A surface crowded with lysine, arginine and glutamate poses an awkward chemical problem. Its polar groups are already well served by water, so a binder must replace the interactions it displaces, accommodate both signs of charge, and make use of whatever nonpolar surface lies between them. The largely helical site examined here, on an HTH cro/C1-type domain-containing protein from Weeksella, was of this kind, and the binder was an antibody Fv. All structures and effects on binding were computed, and none was tested by experiment.

The target sequence was: MKESDKAKRLILFLEEVRLKKNMSRYRLSKLTGLPESTIKRTLDFMNEPLLSNFLKIADALEVKVSAEVLNEASNK

The starting Fv was: VH: QVQLVQSGAEVKKPGSSVKVSCKASGGNFDKFNIIWVRQAPGQGLEWMGRIHIRFDYKNYAQKFQGRVTITADKSTTTAYMELSSLRSEDTAVYYCARSDTDDDFETFDDWGQGTLVTVSS VL: DIQMTQSPSTLSASVGDRVTITCRASQSIDGALAWYQQKPGKAPKLLIYKSSDLESGVPSRFSGSGSGTEFTLTISSLQPDDFATYYCQQLFNTPWTFGQGTKLEIK

Residues are numbered sequentially along each chain, not by an antibody convention. The prefixes H: and L: mark the binder's heavy and light chains, and unprefixed residues belong to the target. In the starting model, CDR-H2 lay against the helical residues E16, L19 and K20, while both antibody chains met the loop residue N22. CDR-H3 and the light chain flanked Y26, with the light chain also reaching R27, K30 and E36. A script chose the substitutions, and each design was made from and compared with the baseline, the best design up to that point.

Provided H:E106D/L:N93D was present, the binder's hold on the target was predicted to tighten. In CDR-L3, the asparagine had formed a hydrogen bond with R27, and the similarly sized aspartate turned this into a salt bridge. In CDR-H3, the glutamate had only grazed R18 and S24, and the shorter aspartate grazed S24 alone. L:A32 ceased to pack against Y26. The new charge pair was the likelier source of the gain, although neither substitution was tested alone. Both entered the baseline.

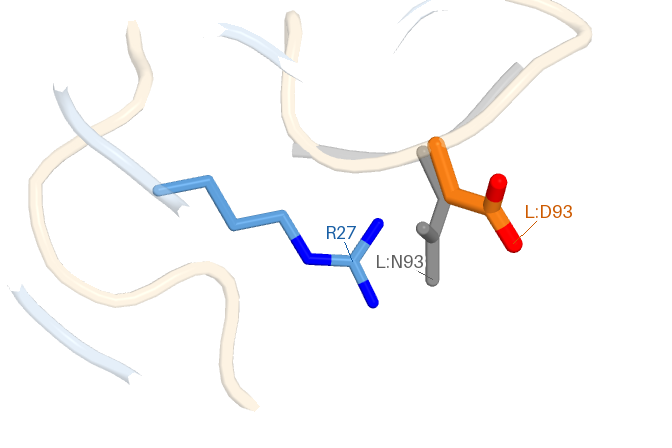
L:N93D beside R27, with the old side chain in gray, the new one in orange and the target in blue. The close-ups each come from a single predicted structure, whose polar contacts are dashed; the text goes by what most predictions agree on, which may be fewer bonds.

Against the target, the H:Y57T/L:F92W/L:W96Y form was predicted to perform worse than the baseline. Threonine at H:57, in CDR-H2, kept the tyrosine's contact with K20 but no longer reached L19. In CDR-L3, tyrosine at L:96 scarcely met N22, against which the tryptophan had packed, whereas tryptophan at L:92 extended its packing from R27 to Y26 and K30. Hydrogen bonds from H:R50 to the K20 backbone and between the backbones of H:D104 and R25 also disappeared. The losses apparently outweighed the added packing, and the design was set aside.

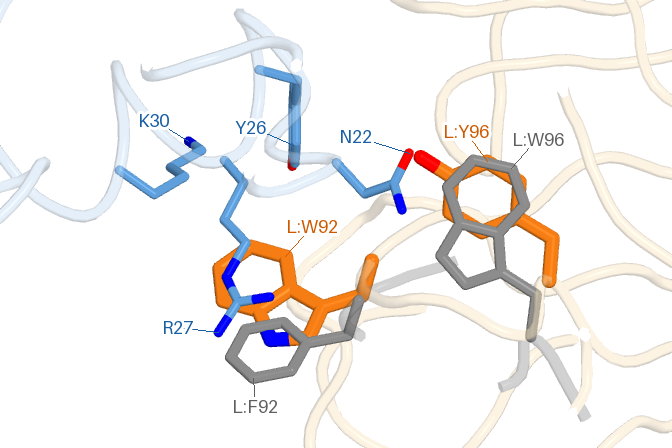
L:F92W and L:W96Y with N22, Y26, R27 and K30.

According to the prediction, H:Y57L/H:F105S made the binder far worse at holding the target. The tyrosine had covered L19 and K20, and the CDR-H3 phenylalanine had rested against Y26. The variant could not be placed on the target with confidence, so its contacts could not be interpreted. Removing aromatic rings from two separate patches plausibly left too little packing to fix the Fv in position, but the share of each was unknown. The baseline stood.

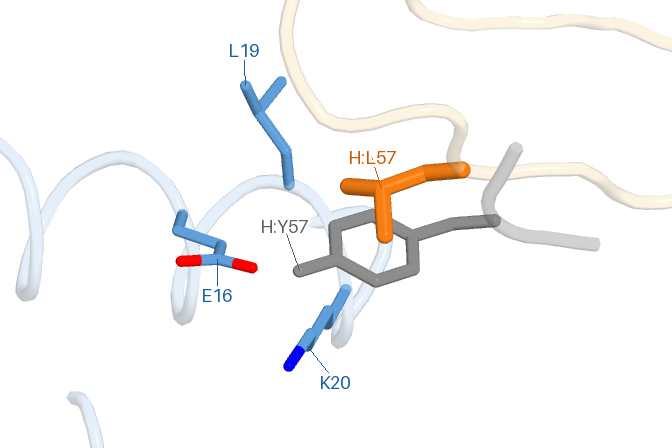
H:Y57L with E16, L19 and K20.

Within the binder, L:F92W alone increased the computed affinity for the target. Phenylalanine had packed only against R27, whereas the larger indole spanned Y26, R27 and K30 and preserved the backbone hydrogen bond to R27. L:A32 regained its contact with Y26, and L:D93 now packed against R27 as well. A broad ring suits such a patch, since it can cover both a tyrosine and the nonpolar stems of arginine and lysine. The substitution was carried forward, and its benefit suggested that the earlier loss had come from H:Y57T, L:W96Y or both.

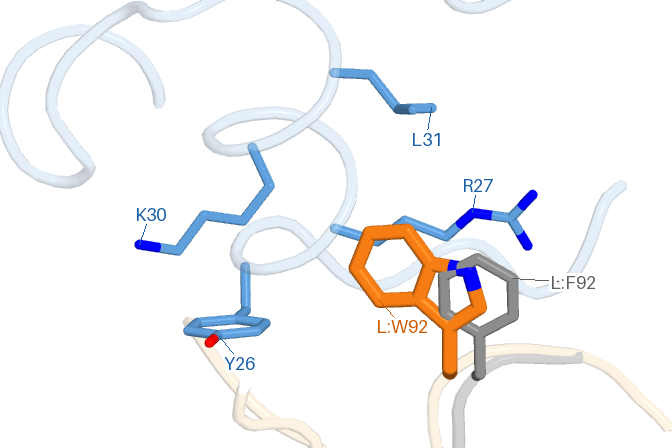
L:F92W with Y26, R27, K30 and L31.

L:G31R/L:T94S probably made little difference to predicted binding. Arginine at L:31, in CDR-L1, made the same backbone hydrogen bond to Y26 as glycine, and its side chain added no contact. Serine at L:94, in CDR-L3, formed a hydrogen bond with N22, which the threonine only brushed in the baseline. Either the new bond was worth little here or the arginine offset it. Neither substitution was retained from this design.

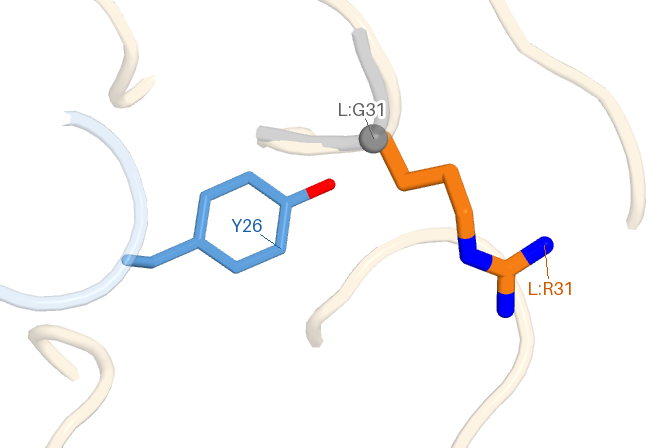
L:G31R beside Y26.

With H:D102T/H:D104S/L:T94S in place, the modelled hold on the target tightened. The two CDR-H3 aspartates had each lain near a like charge, H:D102 by E15 and H:D104 by E36. Threonine at H:102 removed the first of these encounters and made a backbone hydrogen bond to R25. Serine at H:104 replaced the second with a hydrogen bond to E36, while preserving the main-chain bond to Y26. L:S94 again bonded to N22. Relief of electrostatic repulsion was a reasonable explanation, though the three contributions could not be separated, and all three joined the baseline.

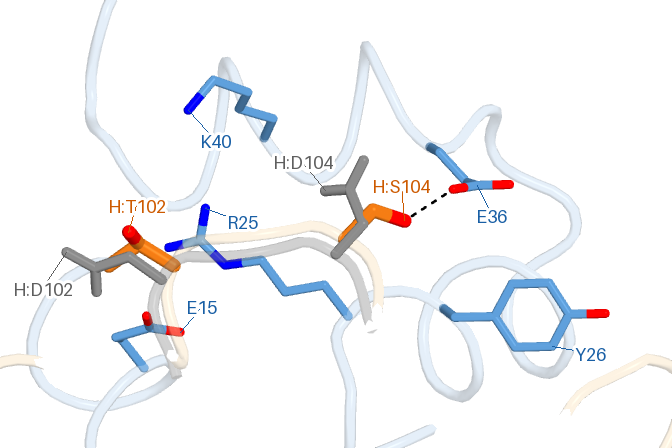
H:D104S and H:D102T with E15, R25, Y26, E36 and K40.

The H:D106P/L:G31E form was expected to perform on a par with the baseline. Proline packed against the loop residue S24, which the aspartate had hardly reached. Glutamate at L:31, like arginine before it, simply kept the backbone hydrogen bond to Y26. The small gain in contact brought no evident advantage, and the baseline was unchanged.

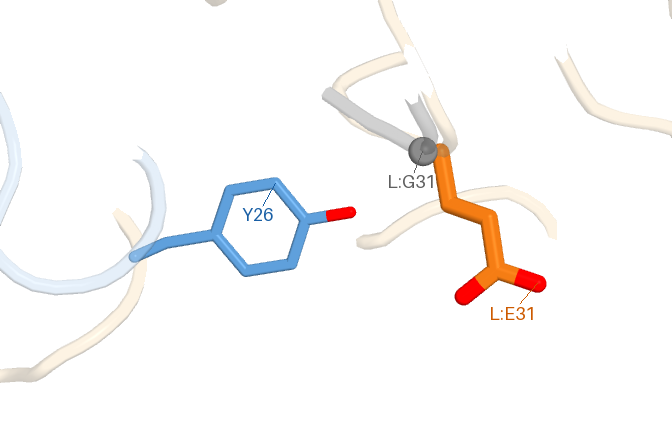
L:G31E beside Y26.

By the same calculation, H:D106P on its own left the binder no better or worse at holding the target. The proline again turned a marginal approach to S24 into packing. Its lack of effect suggested that this peripheral position contributed little, and that the preceding result had not concealed two large, opposing effects. The aspartate was kept.

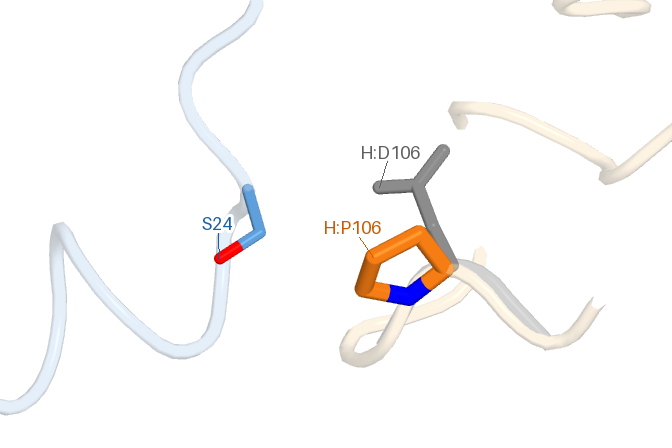
H:D106P beside S24.

The H:S104L/L:D93T change decreased the binder's predicted affinity. Leucine packed against R25, Y26 and E36 and made main-chain hydrogen bonds with the first two, but gave up the serine's bond to E36. Threonine at L:93 reduced the aspartate's salt bridge and packing with R27 to a hydrogen bond. The extra nonpolar contact apparently failed to repay the loss of polar pairing, although the cost could have arisen at either position. The design was not pursued.

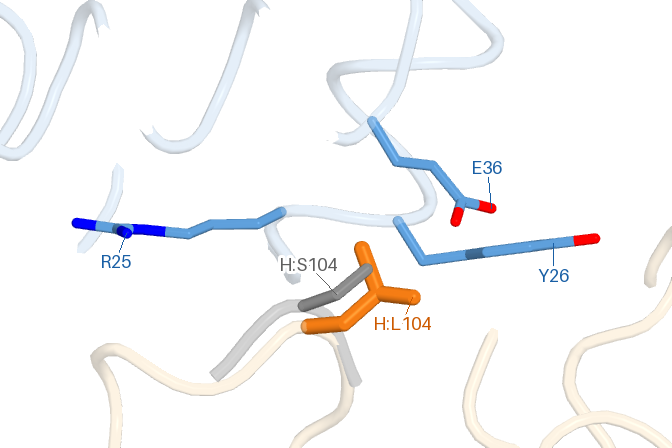
H:S104L with R25, Y26 and E36.

H:T101Y/H:F105H probably impaired binding, judging from the model. Tyrosine at H:101, in CDR-H3, reproduced the threonine's backbone hydrogen bond to R18 and its packing on L19, gaining no partner for its added bulk. The smaller, more polar histidine at H:105 largely lost the phenylalanine's contact with Y26. Poorer coverage of Y26 may have contributed, as may the bulk at H:101, and both original residues stayed.

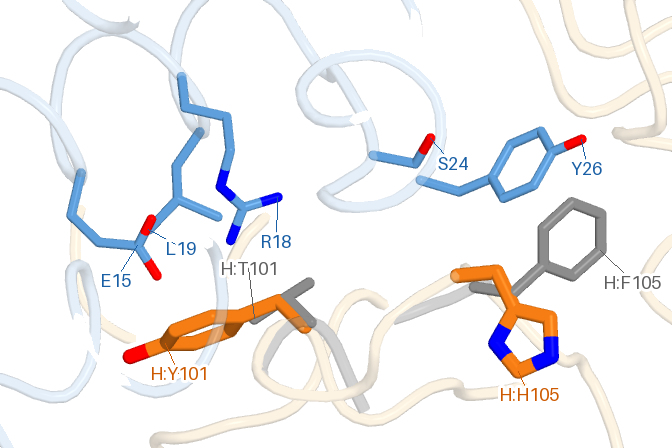
H:T101Y and H:F105H with E15, R18, L19, S24 and Y26.

When H:F55R/H:T102G/L:G31L was present, the binder's hold was predicted to loosen. In CDR-H2, phenylalanine had packed against E16 and L19, whereas arginine packed and formed a salt bridge with E16 but left L19. Glycine at H:102 and leucine at L:31 kept their backbone hydrogen bonds to R25 and Y26 respectively, and L:D30 gained a hydrogen bond and packing with Y26. An exposed salt bridge may have been a poor exchange for nonpolar contact, or glycine may have made CDR-H3 more flexible. The baseline was retained.

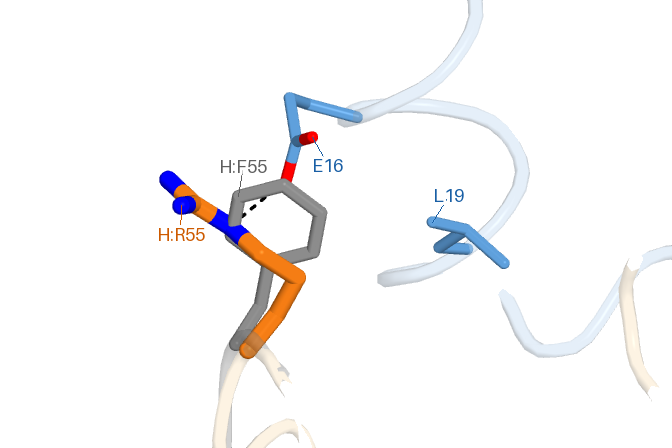
H:F55R with E16 and L19.

Against the target, the H:F55H form performed about as well as the baseline in the model. Histidine packed against E16 but, like arginine, lost the contact with L19. That contact therefore seemed dispensable, perhaps because H:H52, H:Y57 and H:T101 also covered the leucine, and its loss alone was unlikely to explain the preceding result. With nothing gained, the phenylalanine remained.

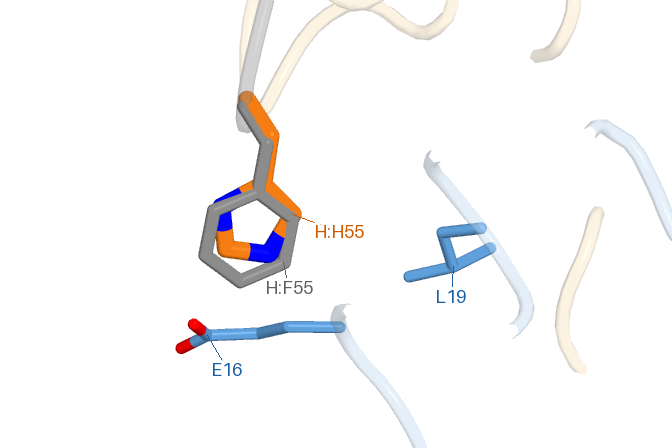
H:F55H with E16 and L19.

According to the prediction, L:G31E/L:S94T made the binder far worse at holding the target. Restoring threonine at L:94 exchanged the hydrogen bond to N22 for a glancing contact. Glutamate kept the backbone bond to Y26, and L:D30 gained packing there. Because L:G31E had been tolerated alongside H:D106P, suspicion fell on the threonine, whose extra methyl group may have misdirected the hydroxyl. The contacts did not explain so large a loss, however, since L:T94S had brought no clear gain when paired with L:G31R. The design was discarded.

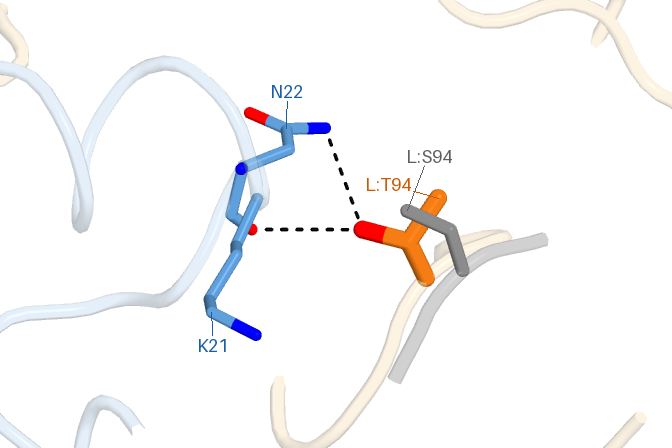
L:S94T with K21 and N22.

The H:T101Y/H:F105H/L:G31E change greatly decreased the computed affinity. The residues at H:101 and L:31 kept their former contacts, while the histidine this time packed against Y26, as phenylalanine had, and added a hydrogen bond to E36. H:Y57 also gained packing with E16, and L:D30 with Y26. These contacts did not account for the outcome. The two heavy-chain substitutions had cost less without L:G31E, which suggested that the glutamate was harmful in some combinations. None of the three was adopted.

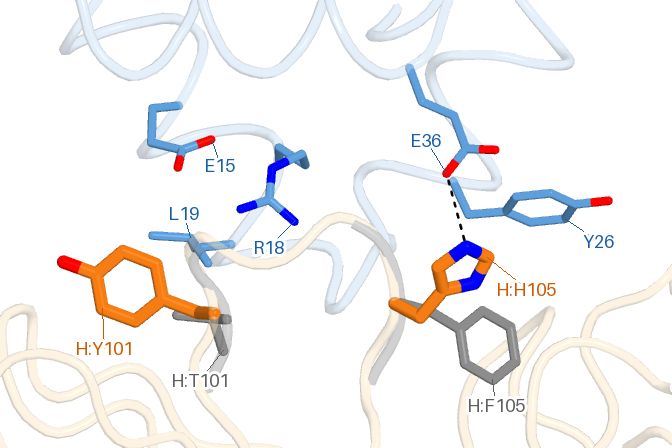
H:T101Y and H:F105H with E15, R18, L19, Y26 and E36.

H:S104M probably made no appreciable difference to modelled binding. Methionine preserved the main-chain bond to Y26 and traded the serine's hydrogen bond with E36 for packing against R25, Y26, E36, I39 and K40, while L:D30 gained contact with Y26. The bond to E36 thus appeared replaceable, pointing to L:D93T as the likelier liability in the earlier leucine design, though leucine itself might have fitted less well. The serine was kept.

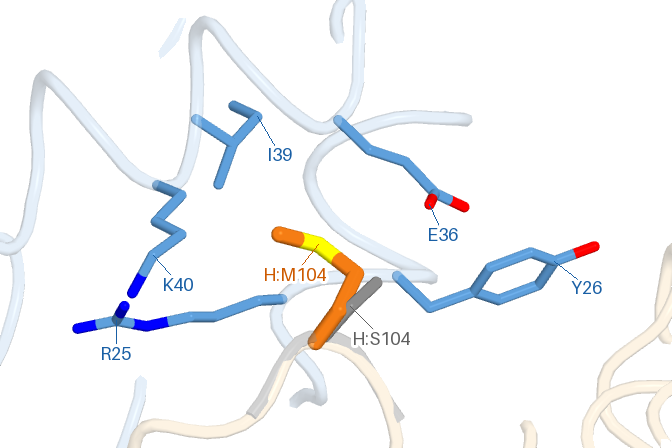
H:S104M with R25, Y26, E36, I39 and K40.

The best design overall therefore combined H:D102T/H:D104S/H:E106D with L:F92W/L:N93D/L:T94S. It was predicted to bind far better than the starting Fv, and its interface was modelled with confidence.

Its sequence was: VH: QVQLVQSGAEVKKPGSSVKVSCKASGGNFDKFNIIWVRQAPGQGLEWMGRIHIRFDYKNYAQKFQGRVTITADKSTTTAYMELSSLRSEDTAVYYCARSDTTDSFDTFDDWGQGTLVTVSS VL: DIQMTQSPSTLSASVGDRVTITCRASQSIDGALAWYQQKPGKAPKLLIYKSSDLESGVPSRFSGSGSGTEFTLTISSLQPDDFATYYCQQLWDSPWTFGQGTKLEIK

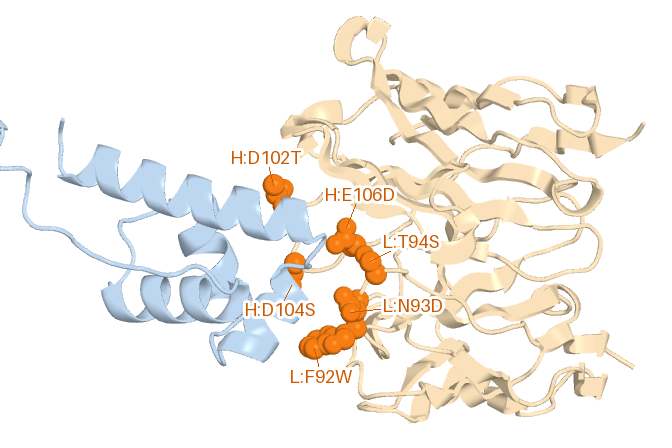
The whole final complex, with the target in pale blue, the binder in pale orange and the side chains that differ from the start as orange spheres.

Taken together, the predictions favored broad aromatic coverage of Y26, R27 and K30, with tryptophan at L:92 the only gain traced to a single substitution. Evidence from combined changes supported aspartate at L:93 opposite R27, serine at L:94 beside N22, and uncharged residues at H:102 and H:104 near E15 and E36. It also argued for keeping H:Y57 over L19 and K20, H:F105 against Y26 and L:W96 against N22. Proline at H:106, histidine at H:55 and methionine at H:104 were tolerated without benefit, and L:31, which bonded through its backbone, offered no reason to replace glycine. The changes to avoid, on these predictions, were placing acids beside the target's glutamates, shrinking the aromatics at H:57, L:96 and H:105, and adding bulk that found no new partner, as at H:101.